The target was an HTH dtxR-type domain-containing protein from Bacillota, and the sequence used may represent a single domain of it. The binding site was a surface formed by helices and neighbouring strand and loop segments, and the binder was a nanobody (VHH).

Target sequence: MPLTSSMEDYLEAVLVLQQQKGYARCVDVAELLNVKKPSVSRAVKELSKKKCLLKKDDGTLSLTEQGWQIAQQIYEKHQFFTRQLIEAGVPHDIAAQDACRLEHVISETS

Starting nanobody sequence: QVKLQQSGGGLVQPGGSLRLSCAASESISSNNRWGWYRQAPGNQRELVATITSDGSTNYADSVKGRFTISRDNAKNTVYLQMNNLEPGDTAVYYCNLQSFDSSGILRNYWGQGTQVTVSS

Here is the predicted structure of the unmutated complex.
């Protein structure tokens, strides 16, 4: 069963946090995605069950190889659409938001 | 255990060029991601450029068109070619490697840092 768009956003968030900080905590994910901690906790449980994510002994999150590949694909689509919108004249902040919306629409229809 | 050894760097005049290198001590997983980060005194560490095992690259806006990230898989090495350097590029540059260990756990490895100084 494929992941929901929401679950894919959580994987991408973990990827981005590891790129930026070298680690990803549940609180960091909540802040990045602007969601409450219970929502992060539910997503972590579901993604762990699907073998996309691990919670380490120190409480930080790690992507499995499967989760990393999914997160990387979402990240690359996001960057591609952001770049296309910027080239079309859309301001950077708006382009990033719209790229995220386009990525989710495309993932659902494909 | 994987260790990253950085080389390159130094003092250069504005408009000059430098090439940074970073080599891993061991073979790395086929799914991996290299990055270059920099940190000037009093600032947070910022991402400069990345290259992923599928060849995809990404750059900070401040360095697009001037910096080029590349890799040599046979040597387990990442490079950063820095052209048209500006005083604002002065920082300690760190390489980063994300790769999976033998247990399938994603690990972050960091180099020791290399000083780049663009004098004016």
């Amino acid at each position: 069963m494929p992941l929901t768009s929401s679950m894919e956003d959580y994987l991408e968030a973990v990827l981005v946090l590891q790129q930026q900080k070298g680690y990803a905590r549940c609180v960091d994910v909540a802040e990045l995605l602007n969601v409450k901690k219970p929502s992060v906790s539910r997503a972590v449980k579901e993604l762990s069950k699907k073998k996309c994510l691990l919670k380490k002994d120190d409480g930080t999150l790690s992507l499995t190889e499967q989760g990393w590949q999914i997160a990387q694909q979402i990240y690359e689509k996001h960057q591609f659409f952001t770049r296309q919108l910027i080239e079309a004249g859309v301001p950077h902040d708006i382009a990033a938001q719209d790229a995220c919306r386009l990525e989710h629409v495309i993932s659902e229809t494909s | 255990q994987v260790k990253l050894q950085q080389s390159g760097g130094g003092l250069v005049q504005p408009g000059g060029s430098l090439r940074l290198s970073c080599a891993a001590s061991e073979s790395i997983s086929s799914n991996n991601r290299w990055g270059w980060y920099r940190q000037a005194p009093g600032n947070q560490r910022e991402l400069v450029a990345t290259i992923t095992s599928d060849g995809s690259t990404n750059y900070a806006d401040s360095v697009k068109g001037r910096f080029t990230i590349s890799r040599d898989n046979a040597k387990n090495t990442v490079y950063l070619q820095m052209n048209n350097l500006e005083p604002g590029d002065t920082a300690v540059y760190y390489c980063n490697l994300q790769s999976f260990d033998s247990s399938g756990i994603l690990r972050n490895y960091w180099g020791q840092g290399t000083q780049v100084t663009v004098s004016s």

All structures were computed, and each outcome reflects a prediction about the interface rather than a measured affinity. Residues are numbered sequentially along each chain, not by an antibody scheme.

In the starting model, the nanobody's CDR3 placed F100 against target T64, E65 and W68, and L106 against target L63 and W68. Binder N31 (CDR1) and T52 (CDR2) also met W68, while binder R33 (CDR1) and Y37 (framework) met target Q19. All substitutions were in the nanobody, and each variant was compared with its parent sequence, the best design up to that point.

For predicted binding to the target, F100->A with L106->T was harmful. Both CDR3 side chains had rested on target W68, and the variant could not be placed reliably. The smaller replacements probably offered too little nonpolar surface to cover the tryptophan. The starting sequence remained the parent.

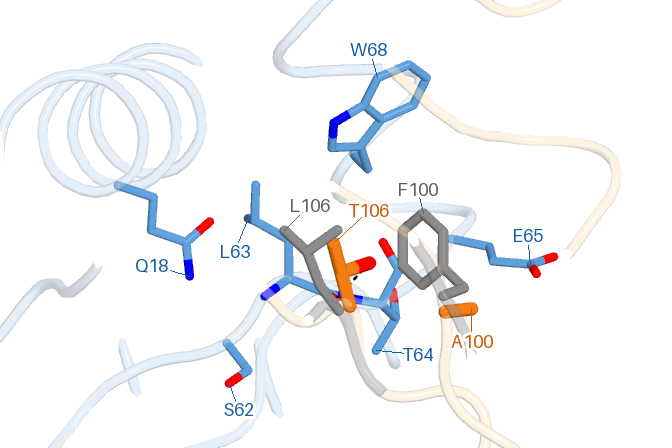
F100->A and L106->T near target L63, T64, E65 and W68, with old side chains in gray, new ones in orange and target residues in blue. Here and below, any dashes link polar atoms that lie close in one sampled model; some don't hold up in repeat predictions, and the text doesn't count them.

Once F100->M and L106->F were made, the modelled interaction was undermined, and no dependable binding geometry emerged. Both positions stayed hydrophobic, so nonpolar character alone was apparently insufficient beside target L63 and W68. The pair was discarded.

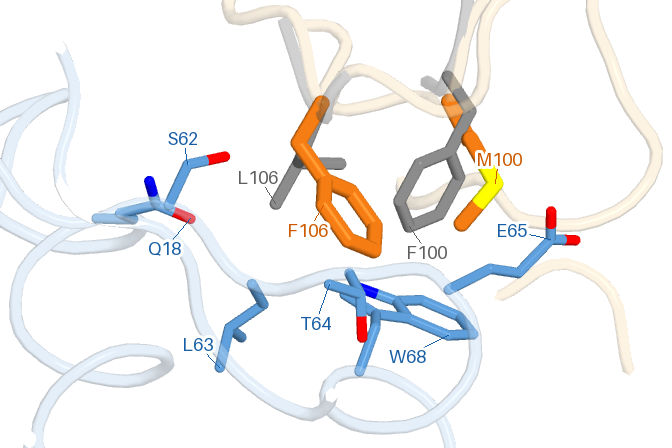
F100->M and L106->F, overlaid on the parent's pose, near target L63, T64, E65 and W68.

The predicted affinity of the N31->K, R33->H variant decreased. In the parent, these CDR1 residues had supplied a hydrogen bond to target E65 and contact with W68 (N31), and contact with Q19 (R33). Lysine might have paired with E65, but the variant's placement was too uncertain to show this, and neither substitution was kept.

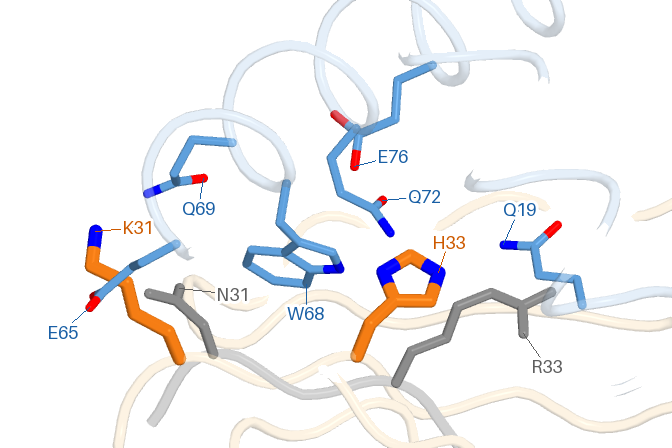
N31->K and R33->H near target Q19, E65 and W68.

The combination of R33->Y, N58->D and N108->V was predicted to harm binding. Binder R33 had lain against target Q19, N58 in CDR2 had only grazed Y75 and Q79, and N108 in CDR3 had hydrogen-bonded to the G22 backbone. Valine has no polar side chain to offer that backbone, a possible cost, but without a reliable model the cause remained open. The parent was unchanged.

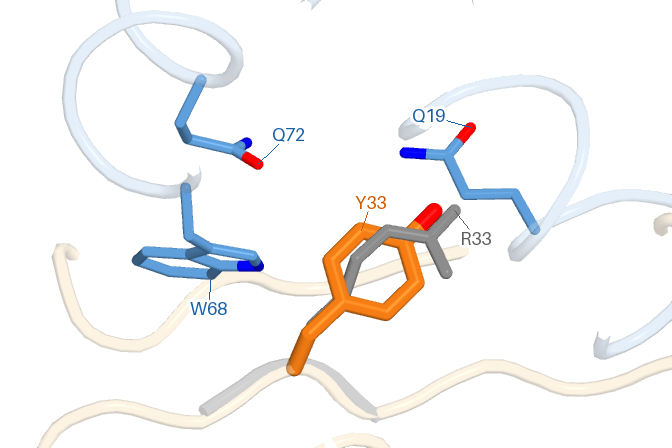
R33->Y, overlaid on the parent's pose, near target Q19, W68 and Q72.

With L106->Y, R107->E and N108->S in CDR3, the predicted interaction was greatly strengthened. Binder R107 had sat close to the like-charged target K56, whereas E107 formed a salt bridge with it. Y106 kept the packing on target L63 and W68 and added a main-chain hydrogen bond with L63, while S108 preserved the hydrogen bond to the G22 backbone.

The nanobody also shifted. Its Q98 came to rest on target Q18 and its I105 on L54, and G104 formed a main-chain hydrogen bond with E65. In exchange, binder N31 lost its hydrogen bond to E65, Y37 its packing on Q19 and F100 its contact with T64. Better charge matching and closer backbone pairing plausibly both contributed, although the substitutions were not separated here. This variant became the parent sequence.

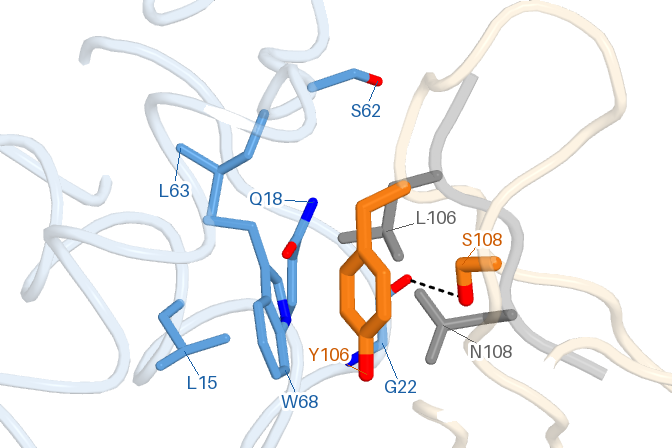
L106->Y and N108->S near target Q18, G22, L63 and W68.

The R33->Y, S108->R variant's computed affinity fell sharply, and its position on the target was unresolved. Binder R33 had contacted target Q19, and S108 had bonded to the G22 backbone. A long, cationic arginine may have fitted poorly where serine sat, near target K56, but the tyrosine could also have been responsible. Both were dropped.

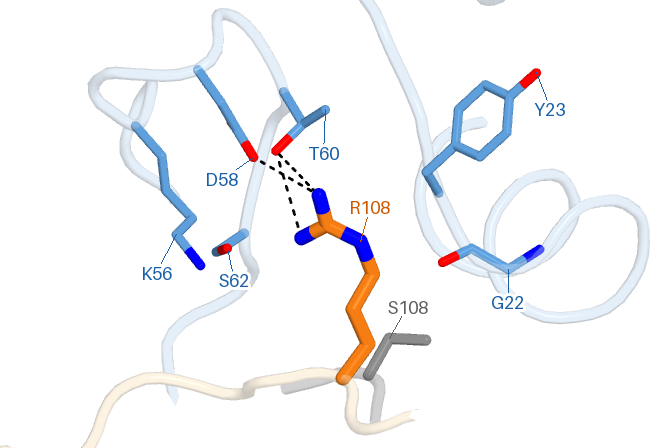
S108->R near target G22, Y23 and K56.

For modelled binding, G104->Q, I105->Y and Y106->L together were very harmful. This CDR3 stretch had paired with the backbones of target E65 and L63 while packing on L54, T64, L63 and W68. No credible complex was obtained, perhaps because added bulk at 104 and 105 obstructed the close approach of the main chains. The parent was retained.

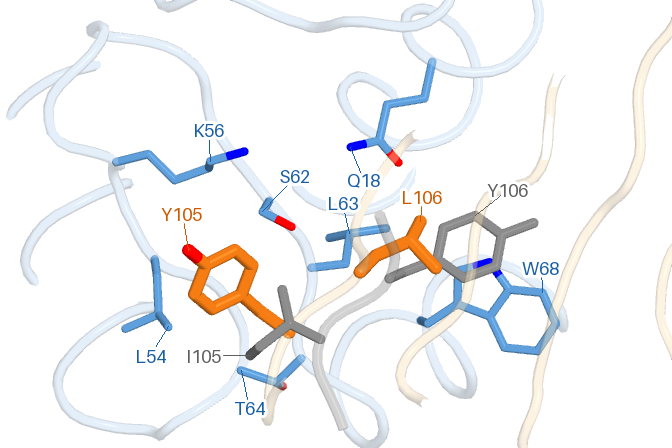
I105->Y and Y106->L near target L54, L63, T64 and W68.

Once F100->R, Y106->F and E107->T were introduced, the predicted interaction was severely undermined, leaving no trustworthy model. The variant placed a charge where F100 had covered target E65 and W68, removed the hydroxyl of Y106 and gave up the acid that paired with target K56. Any of these could have mattered, and none was carried forward.

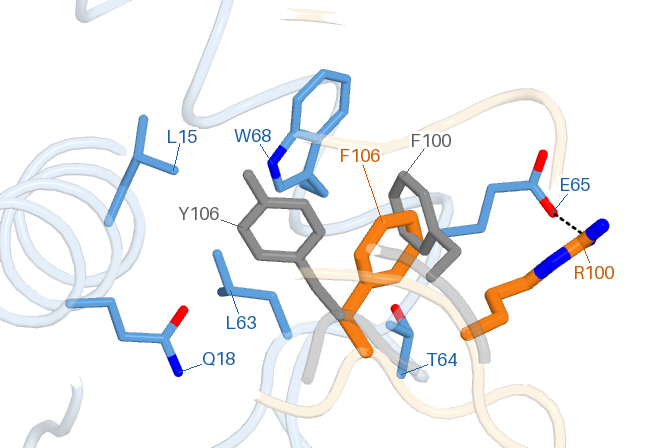
F100->R and Y106->F near target L63, E65 and W68.

The expected affinity of the N96->D, F100->L variant decreased greatly. In CDR3, N96 had made only marginal contact with target G22, whereas F100 had packed on E65 and W68. Losing the flat ring or adding a charge at the interface margin may explain why the variant found no well-defined position. It was rejected.

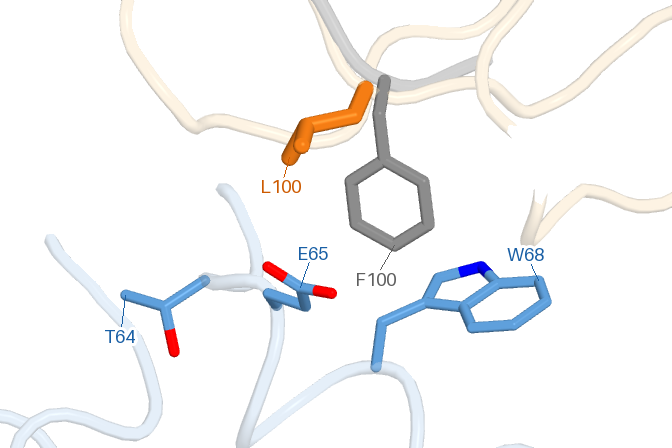
F100->L near target T64, E65 and W68.

Pairing Q98->E with Y106->L was predicted to be very harmful to binding, and the resulting geometry was unreliable. Binder Q98 in CDR3 had packed on target Q18 and hydrogen-bonded to its backbone. Glutamate has a similar shape but lacks the amide donor, so it may have been unable to keep that bond, while leucine removed the ring beside target L63 and W68. The parent stood.

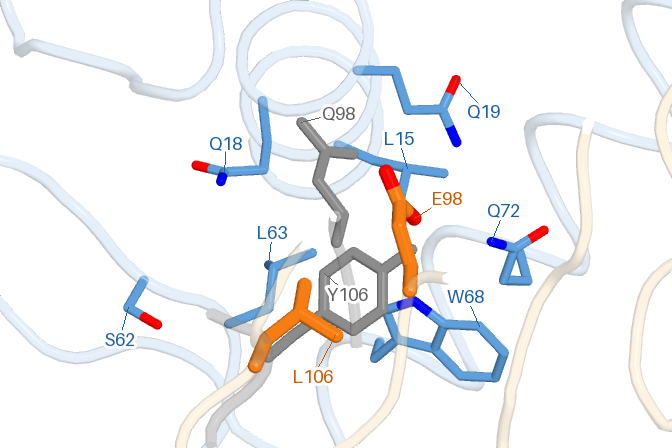
Q98->E and Y106->L near target Q18, L63 and W68.

When I105->H was made alone, the modelled interaction was greatly weakened. Isoleucine had packed on both target L54 and T64, but histidine retained only the contact with L54. This part of the site therefore appeared to prefer a branched aliphatic side chain to a flat, polar ring, and I105 was kept.

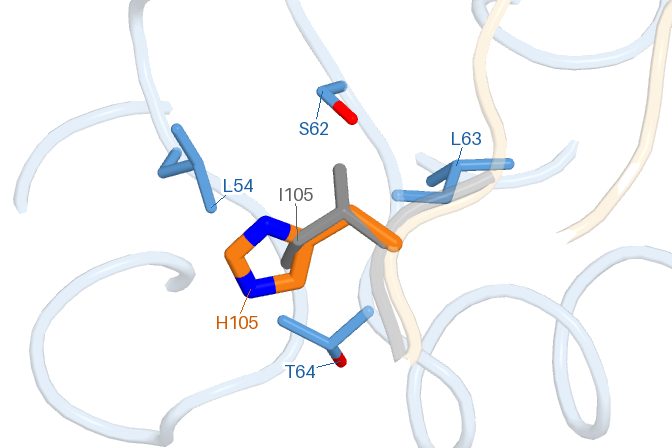
I105->H near target L54 and T64.

For the R33->P, N96->D, G104->S variant, predicted affinity dropped steeply and no consistent placement was found. Proline may have distorted CDR1 beside target Q19, and aspartate again added a charge near G22. Serine put a side chain where glycine had approached the E65 backbone. Their effects could not be distinguished, and all were discarded.

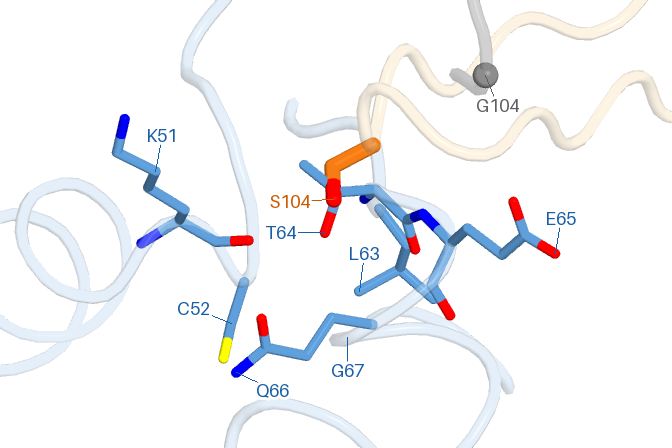
G104->S, overlaid on the parent's pose, near target T64, E65 and Q66.

For computed binding, F100->I with Y106->V was very harmful. The nanobody adopted a different orientation, in which I100 touched target E65 but no longer W68. V106 kept the main-chain bond to target L63 and contact with W68, but no longer packed on L63. These smaller, branched residues apparently could not cover the surface that the rings had spanned, and the parent was retained.

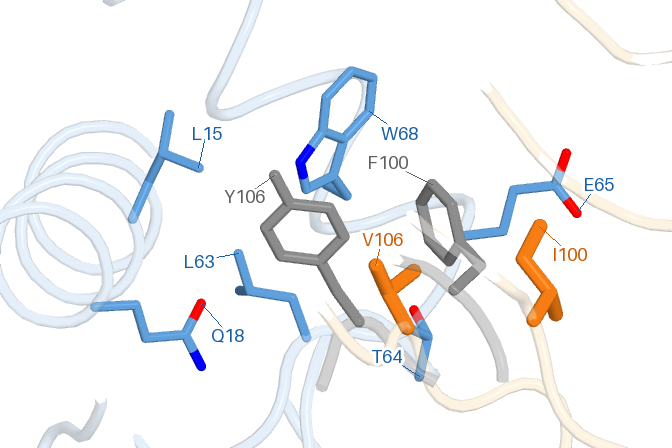
F100->I and Y106->V near target L63, E65 and W68.

Once Y106->L was made on its own, the predicted interaction was undermined. Leucine kept the main-chain bond to target L63 and contact with W68 and added a backbone hydrogen bond to S62, but lost the packing on L63. Elsewhere, target T64 exchanged its contact with binder I105 for one with F100, and binder D54 moved near the like-charged target E76.

Tyrosine was therefore kept, probably favored because its larger ring spanned both L63 and W68 in this arrangement. The loss was milder than in the earlier combinations containing Y106->L, suggesting that their other substitutions had carried costs too.

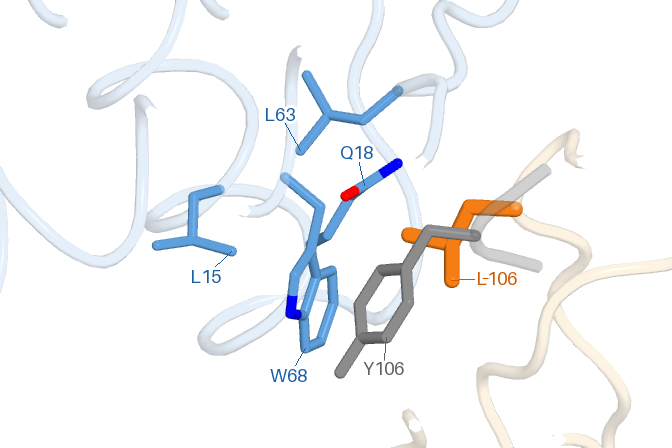
Y106->L near target L15, Q18, L63 and W68.

The predicted affinity of the N31->S, Y106->W, E107->V variant was roughly maintained. Binder S31 still touched target W68, and W106 reproduced the tyrosine's backbone bond and its packing on L63 and W68. V107 lost the salt bridge and scarcely reached target K56. The ion pair was thus dispensable in this combination, although the other substitutions may have offset its loss. The parent was not replaced.

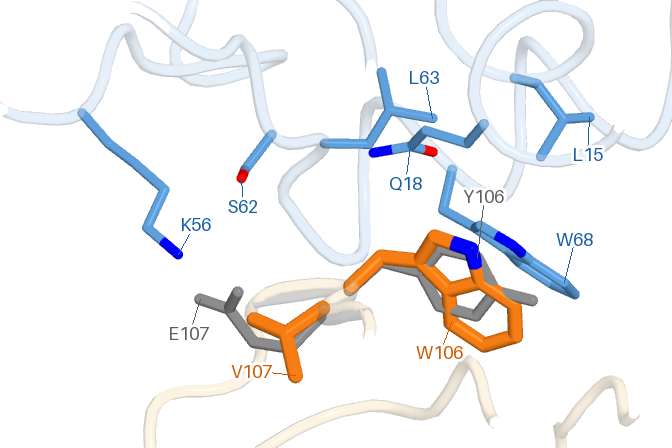
Y106->W and E107->V near target K56, L63 and W68.

For predicted binding, N31->I was beneficial. This CDR1 position packed on target W68 both before and after the substitution. Because the asparagine had already lost its hydrogen bond to E65, a nonpolar side chain probably suited the tryptophan better at little cost. The variant became the parent sequence.

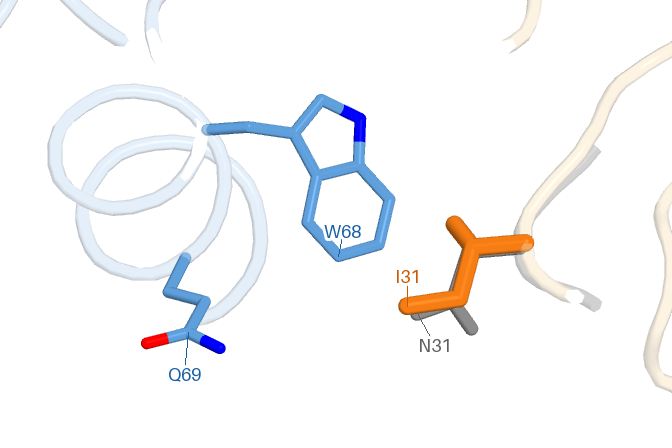
N31->I near target W68 and Q69.

Once R33->F and S99->A were made, the modelled interaction was strengthened. Binder R33 had packed on target Q19 and, in this parent, hydrogen-bonded to its backbone, whereas F33 retained only the packing. Position 99 in CDR3 had no persistent target contact as either residue. The contacts did not explain the gain, and the earlier losses in combinations containing R33->Y argued against a general benefit from an aromatic ring. Both substitutions were carried forward.

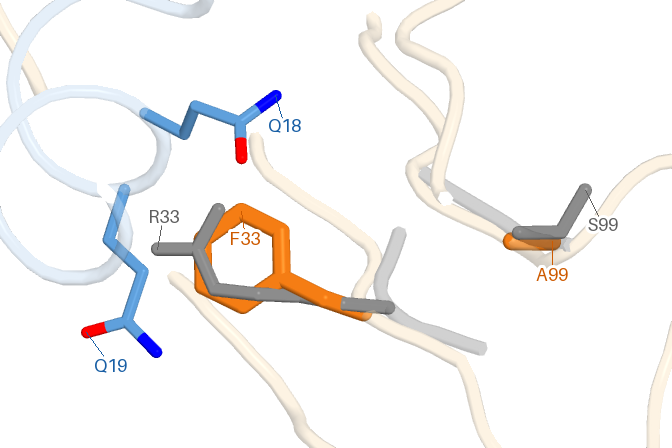
R33->F and S99->A near target Q18 and Q19.

This variant was the best overall. It carried N31->I, R33->F, S99->A, L106->Y, R107->E and N108->S, was predicted to bind far better than the starting nanobody, and had a confidently modelled interface. Framework residues also took part, with binder Y37 bonding to the backbone of target Q19 and packing on K21, and binder W110 resting on K21 and G22.

Final nanobody sequence: QVKLQQSGGGLVQPGGSLRLSCAASESISSINFWGWYRQAPGNQRELVATITSDGSTNYADSVKGRFTISRDNAKNTVYLQMNNLEPGDTAVYYCNLQAFDSSGIYESYWGQGTQVTVSS

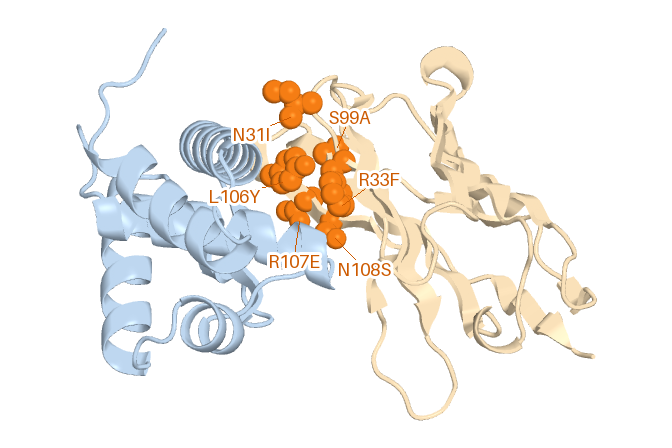
The final complex, with the target in pale blue, the nanobody in pale orange and side chains that differ from the start as orange spheres.

Overall, the predictions favored a binder that surrounded target W68 with nonpolar side chains and ran its CDR3 backbone alongside L63 and E65. The clearest preferences, each tested singly, were isoleucine over asparagine at binder position 31, isoleucine over histidine at 105, and tyrosine over leucine at 106, where tryptophan also appeared acceptable. F100 and G104 were best left intact, although they were only ever replaced in combinations.

Around that core, the favored design placed glutamine at 98 and serine at 108 to bond with the backbones of target Q18 and G22, phenylalanine at 33 against Q19, and glutamate at 107 opposite K56, where a neutral valine was tolerated in one combination. The predictions argued against a polar ring at 105 and small or aliphatic residues at 106. More tentatively, they disfavored added bulk at 104, acidic residues at 96 and 98, and positive charge near target K56.